# Mutating an antibody Fv against an OmpA family protein

A tyrosine stands out from a helix of the target, a bacterial OmpA family protein, and the starting antibody Fv gathers aromatic side chains around it. All structures and outcomes here come from computational prediction, and none has been measured in an experiment.

Target: MAIKVQGYPGSRVVIDGHTDSVGSKEYNQELSVNRAKAVRDYFLTIENLINFQIEIHGYGESQPIAPNETEEGREKNRRVEIIIVP

Starting design: VH: QVQLVQSGGEVKKPGASVKVSCKASGYNLGEYTVSWVRQAPGQGLEWMGWILAELGFKKYAQKVQGRVSMTIDTHTSTANMELRSLRSDDTAVYYCAKGSSPDQGEIFSDPMGVWGQGTTVTVSS VL: DVVMTQSPLSLPVTLGQPASISCRSSQSLLNPLGINLLSWFQQRPGQSPRRLIYKASTRASGVPDRFSGSGSGTDFTLKISRVEAEDVGVYYCMQGLRSPFTFGGGTKVEIK

In silico complex, binder last:
Amino acid sequence: MAIKVQGYPGSRVVIDGHTDSVGSKEYNQELSVNRAKAVRDYFLTIENLINFQIEIHGYGESQPIAPNETEEGREKNRRVEIIIVP
Amino acid sequence: QVQLVQSGGEVKKPGASVKVSCKASGYNLGEYTVSWVRQAPGQGLEWMGWILAELGFKKYAQKVQGRVSMTIDTHTSTANMELRSLRSDDTAVYYCAKGSSPDQGEIFSDPMGVWGQGTTVTVSS
Amino acid sequence: DVVMTQSPLSLPVTLGQPASISCRSSQSLLNPLGINLLSWFQQRPGQSPRRLIYKASTRASGVPDRFSGSGSGTDFTLKISRVEAEDVGVYYCMQGLRSPFTFGGGTKVEIK
Repeated sequence: MAIKVQGYPGSRVVIDGHTDSVGSKEYNQELSVNRAKAVRDYFLTIENLINFQIEIHGYGESQPIAPNETEEGREKNRRVEIIIVP
Repeated sequence: QVQLVQSGGEVKKPGASVKVSCKASGYNLGEYTVSWVRQAPGQGLEWMGWILAELGFKKYAQKVQGRVSMTIDTHTSTANMELRSLRSDDTAVYYCAKGSSPDQGEIFSDPMGVWGQGTTVTVSS
Repeated sequence: DVVMTQSPLSLPVTLGQPASISCRSSQSLLNPLGINLLSWFQQRPGQSPRRLIYKASTRASGVPDRFSGSGSGTDFTLKISRVEAEDVGVYYCMQGLRSPFTFGGGTKVEIK
């Protein structure tokens, strides 16, 4: 996943973690939060986004974008979404 | 049981390329950061870059930017680093190192916990 | 780039005595979560580096308790409470706060 952040300093960055349905809902909730934290760490360390307001959320498996019945669908659900709010 | 085993040493001429392989066993390679560090003879350690396949992240040190490529092959459990347009000052031991997983939430606070044995690359005319 | 400065460059020690190595960074290594992104590595002669300490003071698994790390911000210390023969080698600090990640110049520990 290539991550590009475009916006003005002071923009709000929202990072939403998601999982597929494999594993317990409780495990997937924690996992989704942890992945969002990891993406925040990447932005702070590599992209130097210290002038942005960064929010993170984990949604576990509750927000699928594809069927969890196929490996292709599960791969699409295993994602981190990044939203720049000016 | 976690191990990183690197490809054998190489002798190259200036202008050539080298590919150093790092085969992981005992864990899922794509789920953890892999760093590449080199050490010129008699010198200290120099970070070259890192890659995290799970999230699609990679970053190269500016000194080697444009000449280096880092990839992960999850099928063969192998991390690869290719350095092109070799110069004599690229002579070094090249190491791969396993770091953290994004599943643990902090990818830079637990770096380079397991190292490969090193691959000696000698660039001479 | 964050500059990491180690002292001393060479540290002759007597077996069984303590040793102390200093590492200073050109900027604070505290991340926004209050974690110091400072690691210590040992490289024995002819071997790959081995991580001893991360997050400034967390001992890595399998590292003897005679090794300890301390410090915060810009000043960090690695201590060996009682030096053993196997502790001979070069010790490096490394910052993981900002790309490019950078190492100190190394401290060579020898038995005198």

Numbering runs sequentially along each chain. The tyrosine is target Y42, contacted by heavy-chain W50, F57 and F108. Heavy-chain E54 and D103 form salt bridges with target R35, while the light chain meets target L44 and T45. The starting design is the first lead, and each trial mutates the current lead and is compared with it.

## Trial 1: heavy-chain E54→Y and L55→Y

These CDR-H2 mutations are predicted to destabilize the complex greatly. In the lead, E54 pairs with target R35, and L55 makes a backbone hydrogen bond to target M1. The variant has no reliable pose, so crowding by adjacent tyrosines is only a guess.

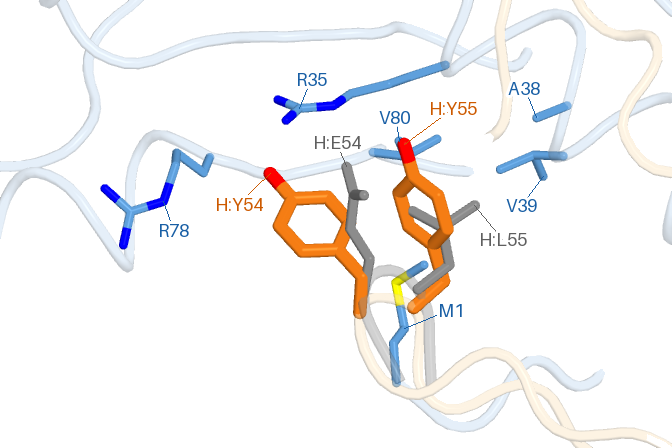
Heavy-chain E54→Y and L55→Y overlaid on the earlier pose near target M1, R35, A38 and V39, with old side chains gray, new ones orange and target residues blue. In every panel, a dashed line is a polar contact in that particular model; the text counts only contacts that most of the models share.

## Trial 2: heavy-chain E54→S and L55→F, light-chain L33→D

This variant ranks higher and becomes the current lead. S54 gives up the salt bridge, but F55 lies against target M1, R35, A38 and V39, a largely nonpolar patch suited to an aromatic ring. In CDR-L1, where leucine only grazed target R40, D33 forms salt bridges with target K37 and R40. Either gain could contribute.

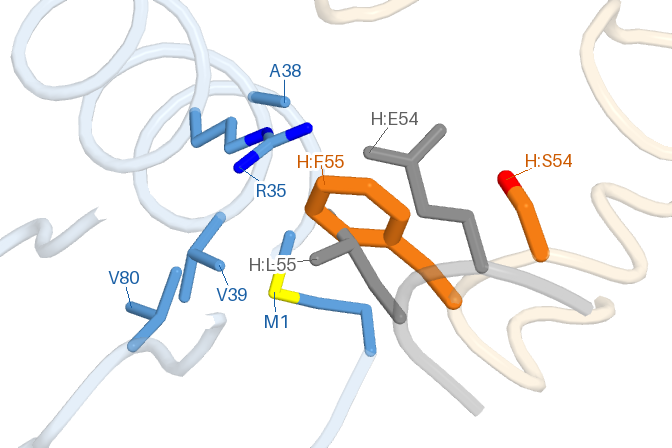
Heavy-chain E54→S and L55→F beside target M1, R35, A38 and V39.

## Trial 3: light-chain N31→H and P32→V

The ranking holds level with these CDR-L1 mutations, and the lead stays. H31 turns a glancing contact into a hydrogen bond with target D41, without evident benefit. V32 covers target R40 and L44 as proline did, consistent with their similar nonpolar bulk.

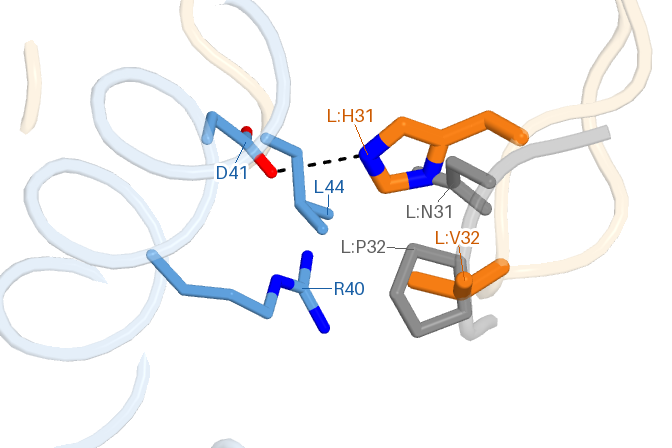
Light-chain N31→H and P32→V near target R40, D41 and L44.

## Trial 4: heavy-chain D103→E, light-chain P32→S and F101→Y

The modelled interaction gets much weaker. In CDR-H3, the longer E103 still contacts target L31 and N34 but loses the R35 salt bridge. The small, polar S32 no longer covers target L44, and Y101 in CDR-L3 only brushes target T45. Light-chain R98 and S99 also lose their hydrogen bonds to the target backbone, suggesting a broad loosening of the light chain's hold.

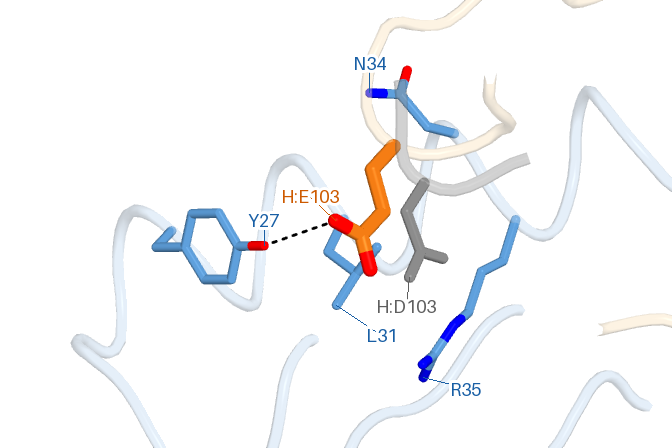
Heavy-chain D103→E among target Y27, L31, N34 and R35.

## Trial 5: heavy-chain F108→L, light-chain N31→H

This pair is expected neither to help nor to hurt, and is not kept. L108 in CDR-H3 rests on target D41 and T45 as phenylalanine did, so a ring appears unnecessary there. H31 again hydrogen-bonds to target D41, while light-chain D33 loses target K37.

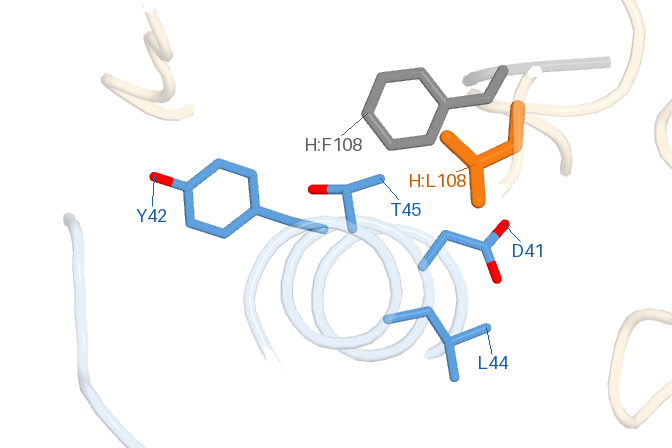
Heavy-chain F108→L beside target D41, Y42 and T45.

## Trial 6: heavy-chain F55→L and G105→A, light-chain D33→F

The variant ranks far lower, with no dependable pose. It removes the ring over target A38 and V39, adds a methyl group to a CDR-H3 glycine near target N34, and discards the acid paired with target K37 and R40. The starting design accommodates L55, so leucine alone need not abolish the pose.

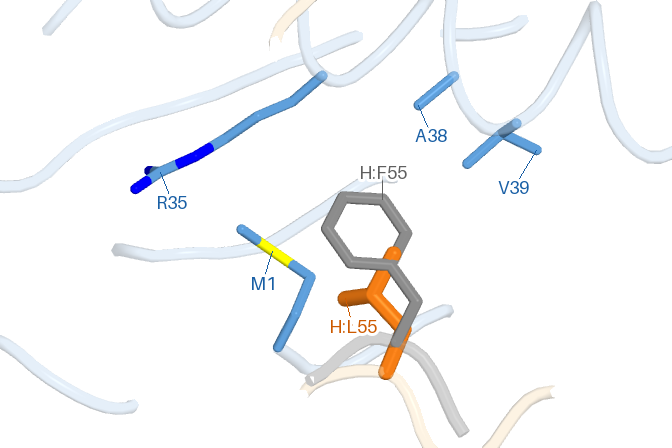
Heavy-chain F55→L overlaid on the earlier pose near target M1, R35, A38 and V39.

## Trial 7: heavy-chain D103→N, light-chain P32→V

Predicted stability is about unchanged, so the lead stands. N103 keeps the contacts with target L31 and N34 but has no charge to pair with R35. V32 again covers target R40 and L44. The R35 salt bridge therefore seems dispensable, and its loss alone probably does not explain trial 4.

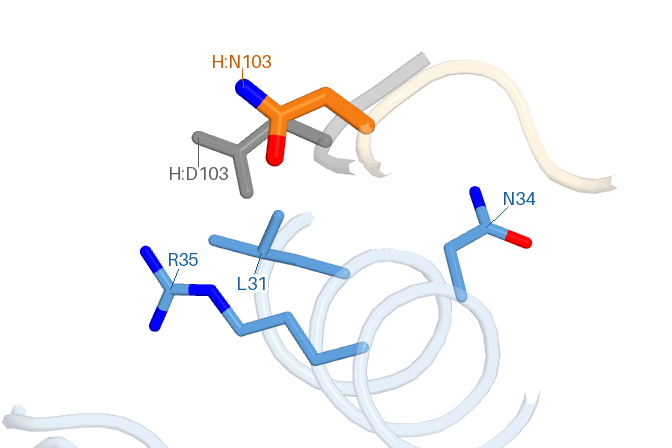
Heavy-chain D103→N near target L31, N34 and R35.

## Trial 8: heavy-chain F55→D and P102→K, light-chain L97→E

These mutations are expected to hurt badly. Charges replace F55 on its nonpolar patch, CDR-H3 P102 on target A38, and CDR-L3 L97 at the edge of target L44 and T45. Burying charge is costly, which may explain the result, but no trustworthy pose emerges to check this.

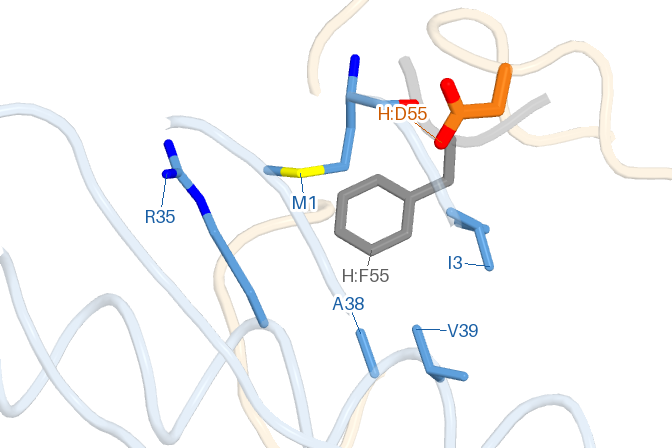
Heavy-chain F55→D overlaid on the earlier pose near target M1, I3, A38 and V39.

## Trial 9: heavy-chain F55→N and G105→S, light-chain S99→P

A large destabilization is predicted, and the pose is uncertain. Asparagine is a polar substitute for the ring over target A38 and V39, and serine adds bulk near target N34. Proline lacks an amide hydrogen and restricts CDR-L3, which could disrupt the backbone hydrogen bond from position 99 to target T45.

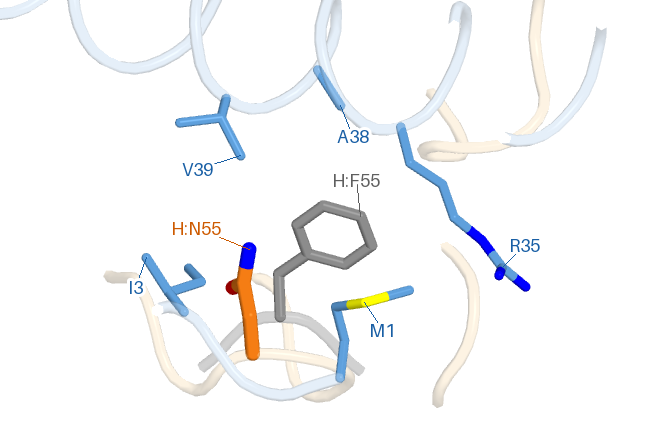
Heavy-chain F55→N overlaid on the earlier pose near target M1, I3, A38 and V39.

## Trial 10: heavy-chain S100→G, light-chain D33→L

The variant ranks alongside the lead and does not replace it. Position 100 in CDR-H3 makes no lasting target contact either way. L33 gives up the salt bridges to target K37 and R40, while heavy-chain F108 regains target Y42 and I46. Either those salt bridges add little or other changes offset their loss.

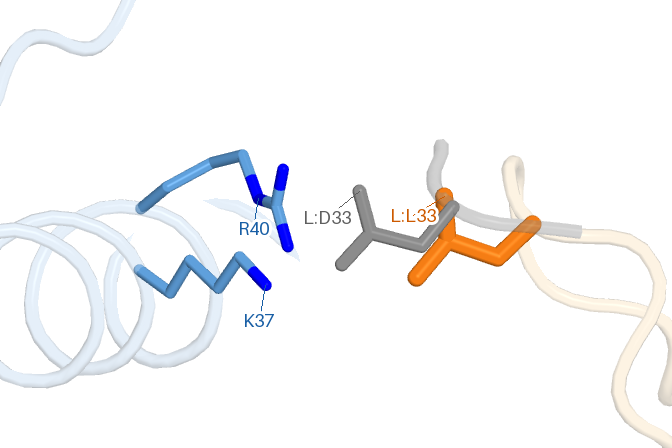
Light-chain D33→L beside target K37 and R40.

## Trial 11: heavy-chain P111→G, light-chain P32→V and S99→A

The modelled interaction gets stronger, making this the current lead. V32 preserves the packing on target R40 and L44, and A99 keeps the backbone hydrogen bond to target T45, which needs no hydroxyl. Position 111 has no persistent target contact, but glycine may let CDR-H3 settle differently. Heavy-chain F108 now packs against target Y42, and heavy-chain K58 gains a backbone hydrogen bond with it. P32→V appeared in two neutral trials, hinting that the other mutations matter more.

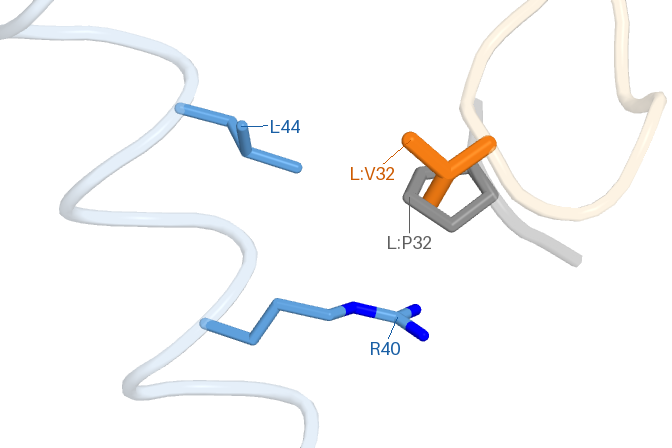
Light-chain P32→V against target R40 and L44.

## Trial 12: heavy-chain P102→T, light-chain V32→A and R98→Q

This combination ranks much lower. T102 still sits on target A38, but the smaller A32 loses target R40 and scarcely reaches L44. In CDR-L3, Q98 hydrogen-bonds to target N48 instead of the L44 backbone. Heavy-chain K58 also loses its bond to target Y42. As in trial 4, a weakened hold around L44 is a plausible cause.

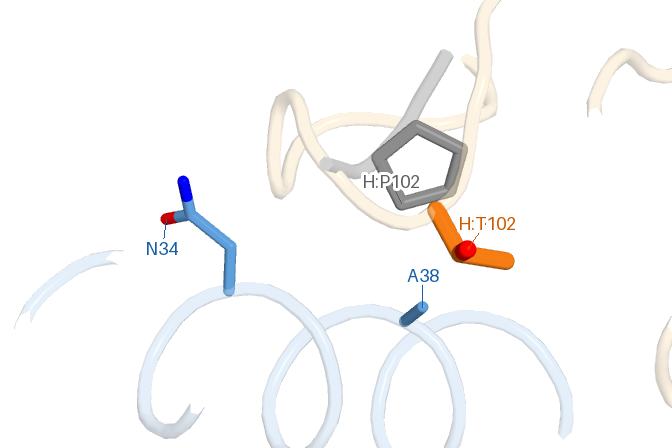
Heavy-chain P102→T near target N34 and A38.

## Trial 13: heavy-chain K59→P, light-chain G96→D and R98→Y

The complex is predicted to be far less stable. In CDR-H2, P59 contacts target Y42 where lysine lay on I46, and neighbouring K58 loses its hydrogen bond. Y98 merely skims target L44 and T45, without arginine's bond to the backbone. D96 in CDR-L3, like glycine, makes no steady contact, but light-chain D33 now sits close to target D41, a likely repulsion.

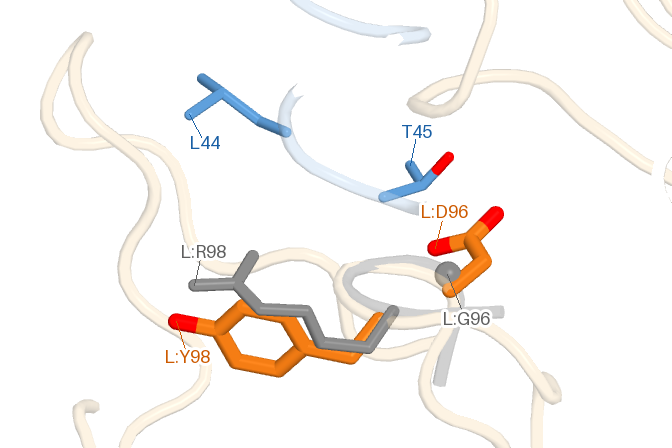
Light-chain G96→D and R98→Y near target L44 and T45.

## Trial 14: heavy-chain F57→L, P102→K and F108→L

The modelled interaction weakens sharply. L57 in CDR-H2 keeps target Y42 but trades V39 for I3. K102 replaces proline's packing on target A38 with a positive charge near R35, and L108 shifts from target A38 and Y42 toward T45. Since F108→L was tolerated in trial 5, the repulsion or the lost ring at 57 is the likelier cause.

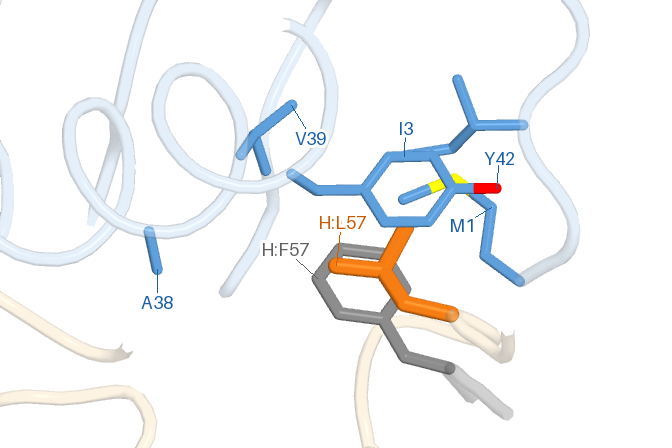
Heavy-chain F57→L among target I3, A38, V39 and Y42.

## Trial 15: heavy-chain I107→M and F108→L

This CDR-H3 pair is predicted to stabilize the complex and becomes the current lead. The flexible M107 just reaches target D41, where isoleucine had no steady contact. L108 keeps phenylalanine's contacts with target A38, D41 and Y42. Heavy-chain F57 gains target A38, while W50 loses Y42. These small shifts do not clearly explain the gain.

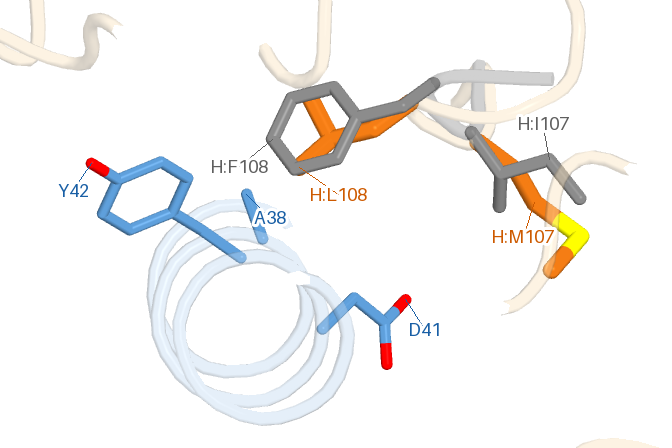
Heavy-chain I107→M and F108→L beside target A38, D41 and Y42.

## The final design

The best design overall carries the mutations of trials 2, 11 and 15. It ranks far higher than the start and has a confidently predicted interface.

Final design: VH: QVQLVQSGGEVKKPGASVKVSCKASGYNLGEYTVSWVRQAPGQGLEWMGWILASFGFKKYAQKVQGRVSMTIDTHTSTANMELRSLRSDDTAVYYCAKGSSPDQGEMLSDGMGVWGQGTTVTVSS VL: DVVMTQSPLSLPVTLGQPASISCRSSQSLLNVDGINLLSWFQQRPGQSPRRLIYKASTRASGVPDRFSGSGSGTDFTLKISRVEAEDVGVYYCMQGLRAPFTFGGGTKVEIK

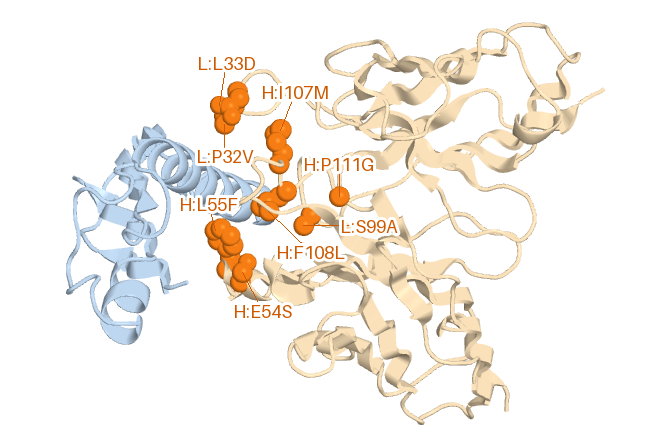
The final complex, with the target pale blue, the binder pale orange and side chains that differ from the start as orange spheres.

## What this target wants

The predictions favor nonpolar coverage of target A38, V39 and Y42, supplied by phenylalanine at heavy-chain 55 and 57, proline at 102, and leucine or phenylalanine at 108. Around target L44 and T45, they favor valine or proline at light-chain 32, arginine at 98, alanine or serine at 99 to preserve the backbone hydrogen bond, and phenylalanine at 101.

Salt bridges look more negotiable: heavy-chain 103 accepts aspartate or asparagine, and light-chain 33 accepts aspartate or leucine. The predictions argue against polar residues at heavy-chain 55, lysine at heavy-chain 102 near target R35, shrinking light-chain 32, replacing light-chain R98, and proline at heavy-chain 59 or light-chain 99. Every trial combines mutations, so these preferences remain inferences.